# Heavy-chain and light-chain mutations in an antibody Fv against SpoVG

The target was the putative septation protein SpoVG from Mycoplasmatota, and the binder was an antibody Fv.

Target sequence: MQVTDVKIRKISGESRLRGVASITFDNSFVLNDIRVIEGARGIFIAMPSRKTTKGTFRDIAHPVNTETRQIIEECIKVKYQDLLDNPVEEEHEK

Starting design: VH: QVQLVQSGGGVVQPRRSLRLSCAASGFTFSSSAMHWVRQAPGKGLEWVAVIYSSGSLKYYADSVKGRFTVSRDNSKNTLYLQMNSLRAEDTSVYYCARQRKRSRSSGFLSWSFDTWGQGTLVTVSS VL: QPVLTQPPSASGSPGQRVTISCSGSSSNIGFAAVNWYQQLPGTAPKLLIYSNDKRPSGVPDRFSGSKSGTSASLAISGLQSEDEAVYYCAAFDLRNTPSLVFGGGTKLTVL

Modelled complex:
Amino acid sequence: MQVTDVKIRKISGESRLRGVASITFDNSFVLNDIRVIEGARGIFIAMPSRKTTKGTFRDIAHPVNTETRQIIEECIKVKYQDLLDNPVEEEHEK
Amino acid sequence: QVQLVQSGGGVVQPRRSLRLSCAASGFTFSSSAMHWVRQAPGKGLEWVAVIYSSGSLKYYADSVKGRFTVSRDNSKNTLYLQMNSLRAEDTSVYYCARQRKRSRSSGFLSWSFDTWGQGTLVTVSS
Amino acid sequence: QPVLTQPPSASGSPGQRVTISCSGSSSNIGFAAVNWYQQLPGTAPKLLIYSNDKRPSGVPDRFSGSKSGTSASLAISGLQSEDEAVYYCAAFDLRNTPSLVFGGGTKLTVL
Repeated sequence: MQVTDVKIRKISGESRLRGVASITFDNSFVLNDIRVIEGARGIFIAMPSRKTTKGTFRDIAHPVNTETRQIIEECIKVKYQDLLDNPVEEEHEK
Repeated sequence: QVQLVQSGGGVVQPRRSLRLSCAASGFTFSSSAMHWVRQAPGKGLEWVAVIYSSGSLKYYADSVKGRFTVSRDNSKNTLYLQMNSLRAEDTSVYYCARQRKRSRSSGFLSWSFDTWGQGTLVTVSS
Repeated sequence: QPVLTQPPSASGSPGQRVTISCSGSSSNIGFAAVNWYQQLPGTAPKLLIYSNDKRPSGVPDRFSGSKSGTSASLAISGLQSEDEAVYYCAAFDLRNTPSLVFGGGTKLTVL
């Protein structure tokens, strides 16, 4: 399974949410709603999740091994930092 | 004029340390990702490390991970490479390089280097 | 062992067209843009091609790049004696953590 595209929409505001990312695998499968979050120790990457009827959160999708998790998280972090250093003309903020 | 001026090279014994410096001018250093690339005598180019503008996001080649530390001082417009536990295979010309800025939010991740320092020779020998 | 594969040498006569190949994988060239660097003897590398096929200001249009699948090519038309150099391809690689990989370099000789 190979990453073939990464997109991030930056979000500005007072919340800790800094962006929403999507990753495309093998030009065939996209994972949307990956969240870029400012935490106490820097940026972390949260998998898309939904709130259950019991009030807990469950991931809709997640990597099942450390190697895949690292690939997803690190490529999103690099892309996000590149966007901070190189603001795009067509970027839209919330 | 965009310029990267390097210093700090030399001859050093194995298992010793050395710090390289790369002074930047003519561009906004504090918003640029910076890289180190090395070239052993008579050999090809090898990427060593990157540090992003804040100084908190860094990546290293496996060959130097745990031994080398990239850092920056944005107030002095200076990039550093701390090289510890040096080995003979670390003998190279070390270049600092500026990552070219991109203008699109989607598409490829790309590390292209539009500005290079003059190179600093590090020789590790007993 | 360089991750990207280039022929170790290439040659041509003045005025001819030469191509230099670069072969990678889905984790680098198949994913990310290819860059080309020219290194003249005794000098730092110079960016020649970025984003697969784009030239920085000051690079003559006789240099061109292309990419197909996991392979890339640098073409030099109207070959000149000052083109004698080593040419490197490079690409972002994401097999595990972010890194950059270079080809082994192609030494171009102008006959």

Both the complexes and the verdicts on binding were computed, from predicted structures and the scores of their interfaces; nothing was measured, so real binding remains unknown. Residues are numbered sequentially along each chain.

## 1. Heavy-chain L109N with light-chain S26T

The first mutant changed two loops. In CDR-H3, heavy-chain Leu109 packed against target Lys79, on the helix that runs through target residues 70 to 85. In CDR-L1, light-chain Ser26 rested on target Gln2, near the start of SpoVG.

The double mutant was a better predicted binder than the starting design and became the best design so far. Asn109 made no lasting contact with the target, while Thr26 still packed on Gln2. The contacts do not explain the gain, and the two mutations were not separated.

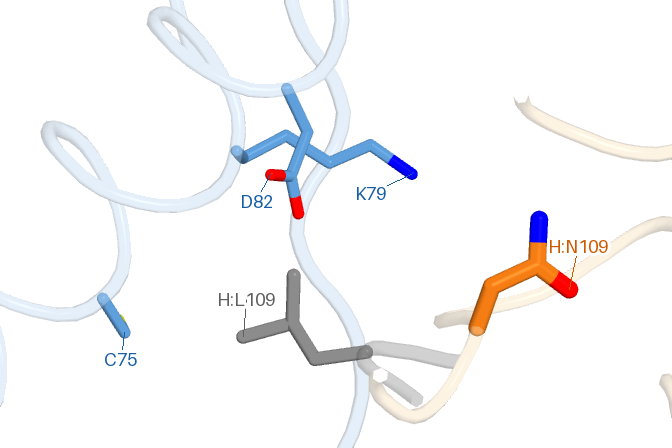
Close-up of heavy-chain L109N near target Cys75, Lys79 and Asp82, with the old side chain in gray, the new one in orange and the target residues in blue. These views use one predicted model apiece and draw its polar contacts as dashes; the text counts only contacts that most of the models share.

## 2. Heavy-chain L57S

Heavy-chain Leu57 sits in CDR-H2, where it packed on target Gln81 in the helix. L57S replaced this nonpolar side chain with a small polar one.

The mutant was predicted to bind far worse, and the best design so far was kept. The model did not place the mutant reliably against SpoVG, so no new contacts can be described. A likely reason is that serine was too small and too polar to replace the packing of leucine.

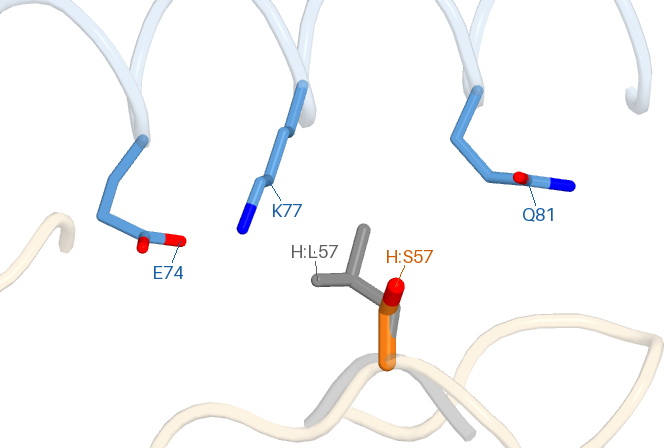
Close-up of heavy-chain L57S, laid onto the earlier design's pose, with target Glu74, Lys77 and Gln81.

## 3. Light-chain F31Y

Light-chain Phe31, in CDR-L1, packed on target Val3, Thr4 and Val6, at the edge strand near the start of SpoVG. F31Y kept the aromatic ring and added a hydroxyl group.

This mutation was predicted to impair binding, and it was not carried forward. Tyr31 kept its packing on Val3 but lost Thr4 and Val6. The added polar group was probably less at home beside the valines than plain phenylalanine.

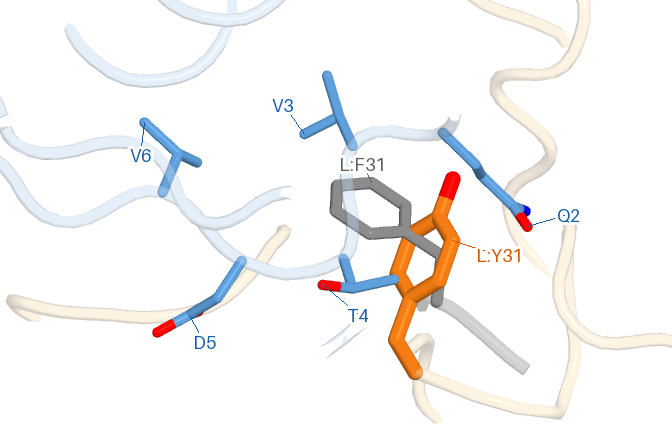
Close-up of light-chain F31Y with target Gln2, Val3, Thr4, Asp5 and Val6.

## 4. Heavy-chain Y59H with light-chain P98N

Two residues that met the same stretch of helix were changed together. Heavy-chain Tyr59, in CDR-H2, hydrogen-bonded to target Glu74 and packed on Glu74 and Val78. Light-chain Pro98, in CDR-L3, also packed on Glu74 and Val78.

The double mutant was a far poorer predicted binder, and the best design so far stood. Neither new residue could be placed with confidence. Both mutations made the side chains facing Val78 more polar, which may have weakened the packing there, but the mutant cannot say which change mattered more.

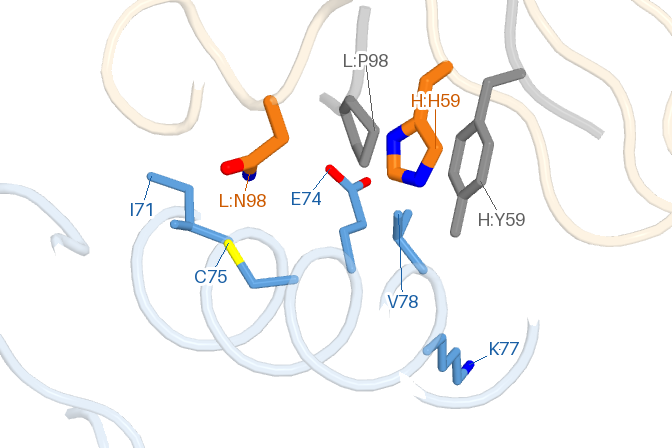
Close-up of heavy-chain Y59H and light-chain P98N with target Ile71, Glu74, Cys75, Lys77 and Val78.

## 5. Heavy-chain R100E

Heavy-chain Arg100 lies in CDR-H3 and had no lasting contact with the target. R100E reversed its charge.

Predicted binding was essentially unchanged, and the mutation was not adopted. Glu100 came only marginally within reach of target Asn86, in the loop after the helix. A side chain this far from the target probably had little influence, whatever its charge.

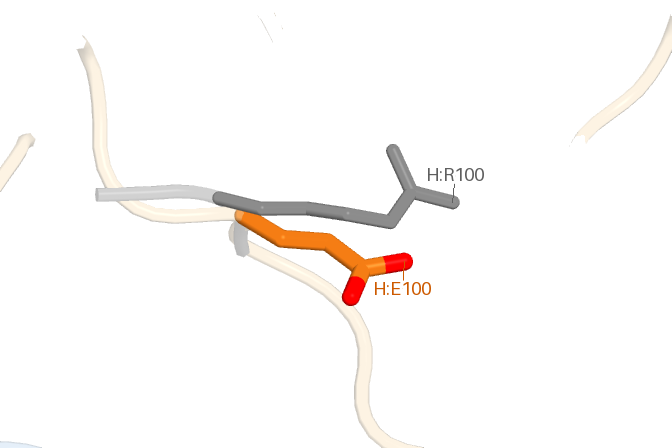
Close-up of heavy-chain R100E, where no target residue is close enough to be drawn.

## 6. Heavy-chain Y52T with heavy-chain Y59R

Both mutations replaced tyrosines in CDR-H2. Tyr52 packed on target Gln81 and Asp82 and hydrogen-bonded to Asp82. Tyr59 again supplied the hydrogen bond to Glu74 and the packing on Glu74 and Val78.

Binding was predicted to be far worse, so neither mutation was kept. The model found no dependable position for Thr52 or Arg59. Two aromatic side chains had been lost at once, and the positive charge of arginine, although opposite to that of Glu74, evidently did not make up for them. How much each mutation contributed is unknown.

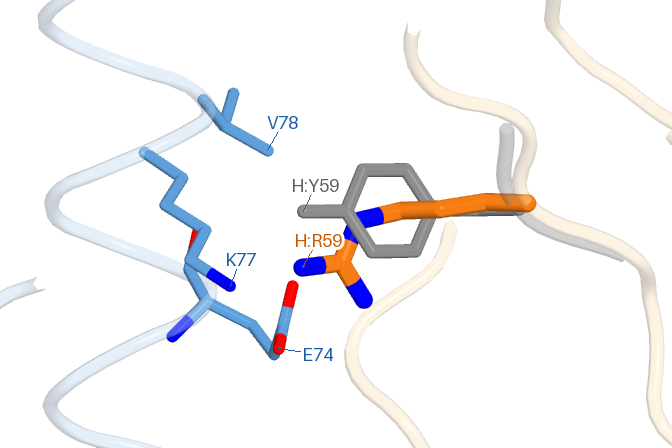
Close-up of heavy-chain Y59R, laid onto the earlier design's pose, with target Glu74, Lys77 and Val78.

## 7. Heavy-chain N109Y

This mutant returned to position 109 in CDR-H3, where Asn109 had no lasting contact with SpoVG. N109Y introduced a large aromatic side chain.

It was a better predicted binder and became the best design so far. Tyr109 packed on target Val6, Cys75, Val78 and Lys79, and its side chain hydrogen-bonded to the backbone of Cys75. The modelled pose also shifted, and neighboring heavy-chain Phe108 now packed on target Leu83. The size and aromatic surface of tyrosine probably filled space that asparagine had left empty.

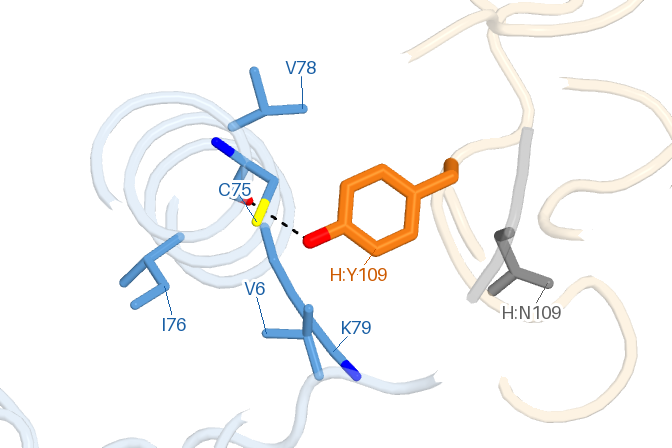
Close-up of heavy-chain N109Y with target Val6, Cys75, Ile76, Val78 and Lys79.

## 8. Heavy-chain R102G with heavy-chain G107I

Both positions are in CDR-H3. Arg102 made a hydrogen bond through its own backbone to target Asn86 and also packed on that residue. Gly107 had no lasting target contact.

Together the mutations were predicted to improve binding, and the double mutant became the best design so far. Gly102 kept the backbone hydrogen bond, Ile107 packed on Asn86, and heavy-chain Arg104 gained packing on target Val88. The isoleucine probably replaced some of the packing that arginine had provided, though the pair was tested only as a unit.

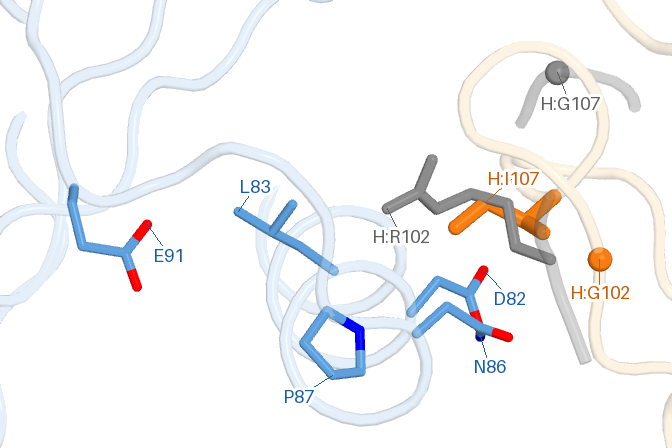
Close-up of heavy-chain R102G and G107I with target Asp82, Leu83, Asn86, Pro87 and Glu91.

## 9. Heavy-chain Y59L with heavy-chain S103V

In this mutant, CDR-H2 Tyr59, with its hydrogen bond to target Glu74 and its packing on Glu74 and Val78, became leucine. In CDR-H3, Ser103, which had no lasting target contact, became valine.

The result was a far poorer predicted binder, and the best design so far was retained. Leu59 packed only on Glu74, and Val103 still made no lasting contact. Some packing was gained elsewhere, including heavy-chain Leu57 on Val78, but heavy-chain Lys101 lost its hydrogen bond to the backbone of target Asp85 and Ile107 lost Asn86. Leucine cannot form the side-chain hydrogen bond of tyrosine, which may be part of the reason.

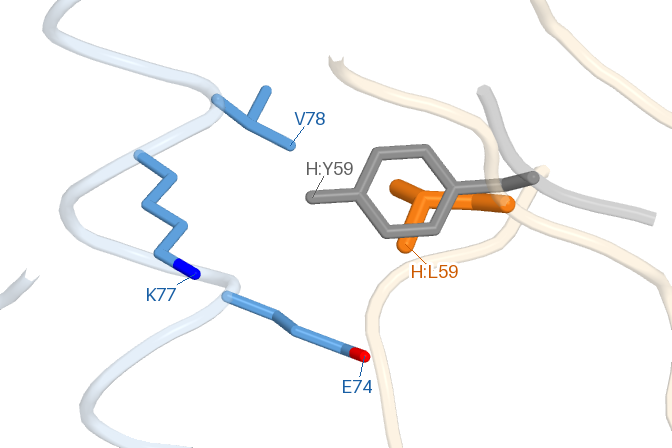
Close-up of heavy-chain Y59L with target Glu74, Lys77 and Val78.

## 10. Heavy-chain F108Q with light-chain A33P

Heavy-chain Phe108, in CDR-H3, packed on target Lys79, Asp82 and Leu83, toward the end of the helix. Light-chain Ala33, in CDR-L1, had no lasting target contact. The mutant carried glutamine at the first position and proline at the second.

It was predicted to bind about as well as the best design so far, which was left unchanged. Gln108 packed on Lys79 and hydrogen-bonded to it, but lost Asp82 and Leu83; Pro33 remained without lasting contact. The new polar contact may have offset the lost packing, though an effect of A33P cannot be excluded.

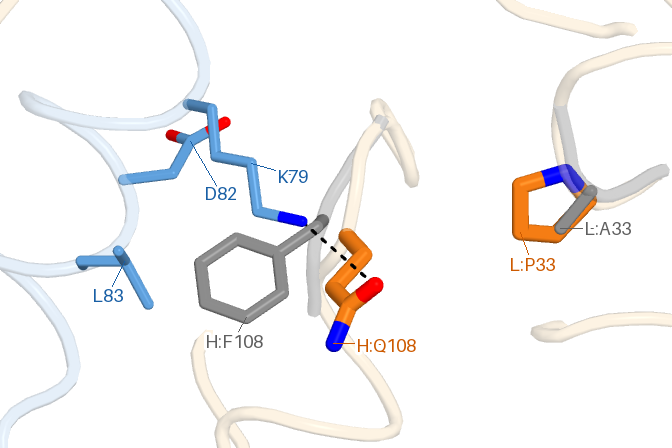
Close-up of heavy-chain F108Q with target Lys79, Asp82 and Leu83.

## 11. Heavy-chain L57P with light-chain T97F

By this stage heavy-chain Leu57 packed on target Lys77 as well as Gln81. Light-chain Thr97, in CDR-L3, packed on target Gln70. The mutations put proline at position 57 and phenylalanine at position 97.

The mutant was predicted to bind far worse and was set aside. Pro57 kept only Gln81. Phe97 gained packing on Glu74, Cys75 and Val78, yet light-chain Leu94 lost Ile71 and Cys75, and light-chain Thr26 lost Gln2. The bulky phenylalanine may have displaced its neighbors, but the two mutations were not separated.

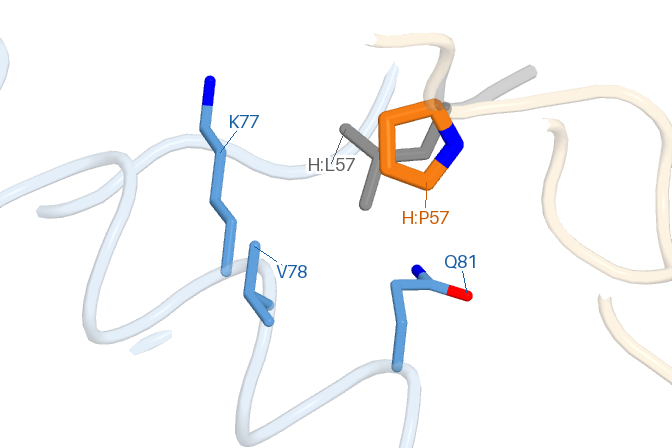
Close-up of heavy-chain L57P with target Lys77, Val78 and Gln81.

## 12. Heavy-chain S53K

Heavy-chain Ser53, in CDR-H2, hydrogen-bonded to target Gln81 and Asp85. S53K exchanged this small polar residue for a long, positively charged one.

The mutation was predicted to impair binding severely, and Ser53 was kept. Lys53 had no trustworthy placement. Charge alone would have suggested attraction to Asp85, so the more likely problem was size: the space occupied by serine may not have suited so long a side chain.

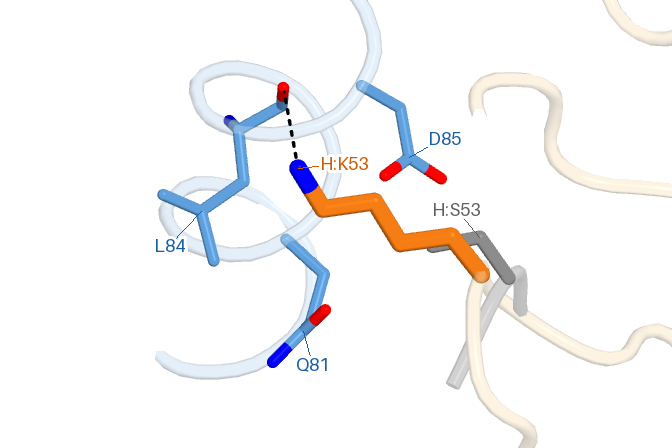
Close-up of heavy-chain S53K with target Gln81, Leu84 and Asp85.

## 13. Heavy-chain S31H with light-chain T97H

Heavy-chain Ser31, in CDR-H1, made only a marginal approach to target Asp85. Light-chain Thr97, in CDR-L3, packed on target Gln70. Both became histidine.

The mutant was about equal to the best design so far as a predicted binder, and neither mutation was taken up. His31 still made only marginal contact with Asp85, and His97 no longer had a lasting contact. The packing of Thr97 on Gln70 was probably a minor contribution, unless S31H compensated for its loss.

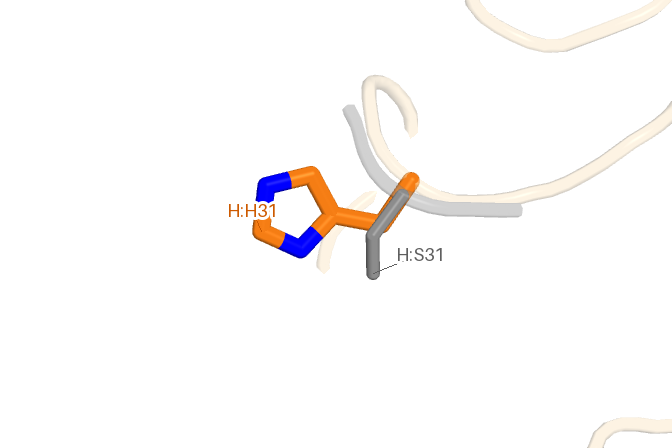
Close-up of heavy-chain S31H, where no target residue is close enough to be drawn.

## 14. Heavy-chain Y109L with light-chain T26S

This mutant restored the starting residues at two positions. Heavy-chain Tyr109 packed on target Val6, Cys75, Val78 and Lys79 and hydrogen-bonded to the backbone of Cys75. Light-chain Thr26 packed on target Gln2 and hydrogen-bonded to it.

It was a far poorer predicted binder, and the best design so far was kept. Leu109 reached only Lys79, and Ser26 kept its packing on Gln2 without the hydrogen bond. Heavy-chain Ile107 and Phe108 also lost contacts. The smaller, nonaromatic leucine probably could not cover the surface that tyrosine had, although T26S may have added to the loss.

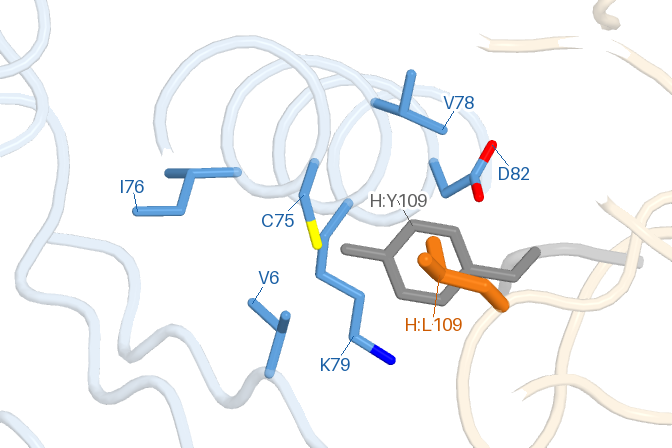
Close-up of heavy-chain Y109L with target Val6, Cys75, Ile76, Val78, Lys79 and Asp82.

## 15. Heavy-chain Y59L

Here Y59L was made alone, removing the CDR-H2 tyrosine that hydrogen-bonded to target Glu74 and packed on Glu74 and Val78.

Binding was again predicted to be far worse, and Tyr59 stayed in the best design so far. Leu59 packed only on Glu74. Heavy-chain Leu57 gained Val78, but the light chain lost contacts at Thr26, Leu94 and Pro98. This mutant showed that Y59L was enough by itself for a large predicted loss, probably because leucine offers neither the aromatic ring nor the polar group of tyrosine.

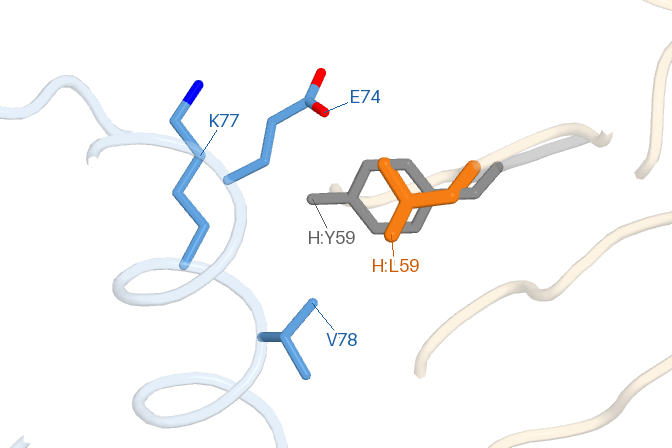
Close-up of heavy-chain Y59L as a single mutation, with target Glu74, Lys77 and Val78.

## 16. Heavy-chain L57Y with light-chain L94I

Heavy-chain Leu57 packed on target Lys77 and Gln81, and light-chain Leu94, in CDR-L3, packed on target Ile71 and Cys75. The mutations gave tyrosine at position 57 and isoleucine at position 94.

The double mutant was predicted to bind far worse and was not carried forward. Tyr57 kept Gln81 but lost Lys77; Ile94 kept Cys75 but lost Ile71. Heavy-chain Ala33 gained a hydrogen bond through its backbone to target Asp85, which did not rescue the design. The changed side-chain shapes probably fitted less well, but the loss cannot be divided between them.

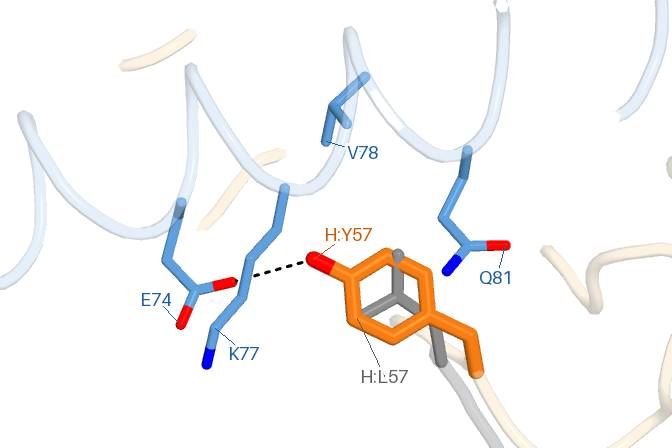
Close-up of heavy-chain L57Y with target Glu74, Lys77, Val78 and Gln81.

## 17. Heavy-chain R104F with light-chain P98Y

Heavy-chain Arg104, in CDR-H3, packed on target Val88, beyond the end of the helix. Light-chain Pro98, in CDR-L3, packed on target Glu74 and Val78. Both were replaced by aromatic residues.

The mutant was a far poorer predicted binder, leaving the best design so far in place. Neither Phe104 nor Tyr98 was positioned reliably. Tyrosine is much bulkier than proline and may have crowded the helix, but the contacts do not settle which mutation did the damage.

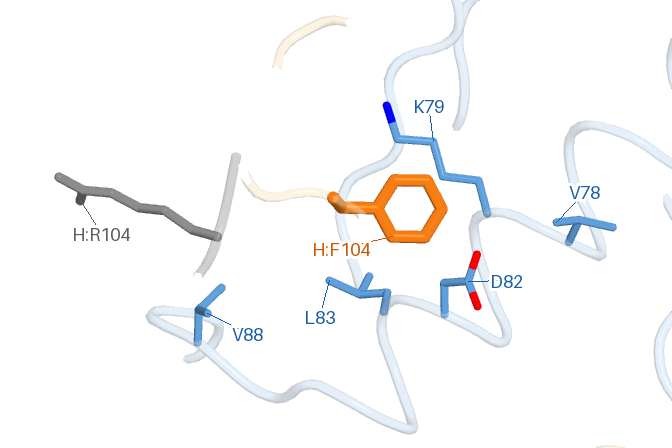
Close-up of heavy-chain R104F, laid onto the earlier design's pose, with target Val78, Lys79, Asp82, Leu83 and Val88.

## 18. Heavy-chain I107G with light-chain A33P

Heavy-chain Ile107, in CDR-H3, packed on target Asn86. Light-chain Ala33, in CDR-L1, had no lasting target contact. The mutant restored glycine at position 107 and placed proline at position 33.

It was predicted to bind worse, and neither mutation was adopted. Gly107 made a hydrogen bond through its backbone to Asn86 but had no side chain to pack there, and Pro33 made no lasting contact. Lost packing at position 107 is the likelier cause, since A33P had accompanied an unchanged prediction in an earlier pair.

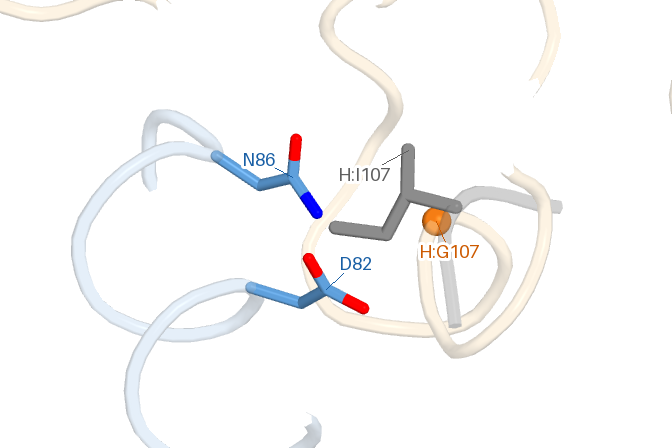
Close-up of heavy-chain I107G with target Asp82 and Asn86.

## The final design

The best design overall was the double mutant R102G and G107I, which also carried the earlier heavy-chain Tyr109 and light-chain Thr26. It was a far better predicted binder than the starting design, and its modelled interface was confident.

Final design: VH: QVQLVQSGGGVVQPRRSLRLSCAASGFTFSSSAMHWVRQAPGKGLEWVAVIYSSGSLKYYADSVKGRFTVSRDNSKNTLYLQMNSLRAEDTSVYYCARQRKGSRSSIFYSWSFDTWGQGTLVTVSS VL: QPVLTQPPSASGSPGQRVTISCSGSTSNIGFAAVNWYQQLPGTAPKLLIYSNDKRPSGVPDRFSGSKSGTSASLAISGLQSEDEAVYYCAAFDLRNTPSLVFGGGTKLTVL

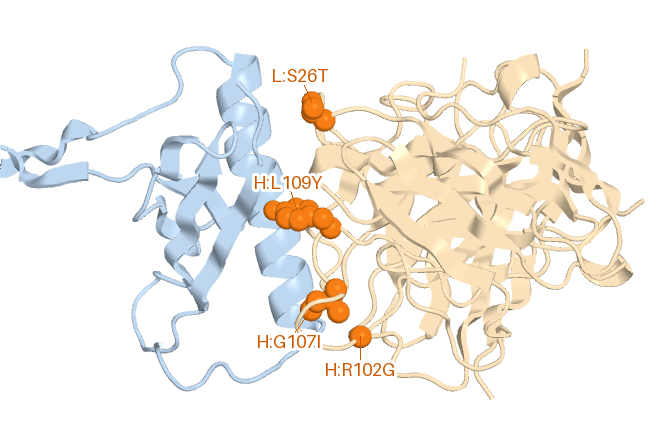
The whole final complex, with the target in pale blue, the binder in pale orange and the side chains that differ from the start as orange spheres.

## What this target wants from a binder

The predictions favored an antibody that covered the helix from target Gln70 to Asp85 and also reached the first strand and the loop after the helix. Heavy-chain position 59 gave the clearest lesson. It wanted tyrosine, which combined packing on Glu74 and Val78 with a hydrogen bond to Glu74; leucine alone caused a large predicted loss, and histidine and arginine fared as badly in paired mutants.

Heavy-chain position 57 favored leucine. Serine alone was far worse, as were proline and tyrosine in pairs. Position 53 favored a small polar serine over a long lysine. At position 109, tyrosine clearly improved on asparagine, and its broad contact with Val6, Cys75, Val78 and Lys79 suggests that a large aromatic residue suits this place. Isoleucine at position 107 appeared useful against Asn86, though it was tested only in pairs.

On the light chain, phenylalanine at position 31 was preferred to tyrosine beside the target's valines. Proline at 98 and leucine at 94 are best kept, with less certainty, because their replacements always came with another mutation. The same doubt applies to heavy-chain Tyr52 and Arg104.

Positions with little contact, such as heavy-chain 100, tolerated change but offered no predicted gain. Heavy-chain position 108 and light-chain position 97 also seemed tolerant in some pairs, although phenylalanine at 97 appeared in a much poorer mutant. The predictions therefore favored keeping the packing on the helix intact, adding side chains where space was unfilled, and avoiding small, polar or oversized replacements at the positions that already fitted well.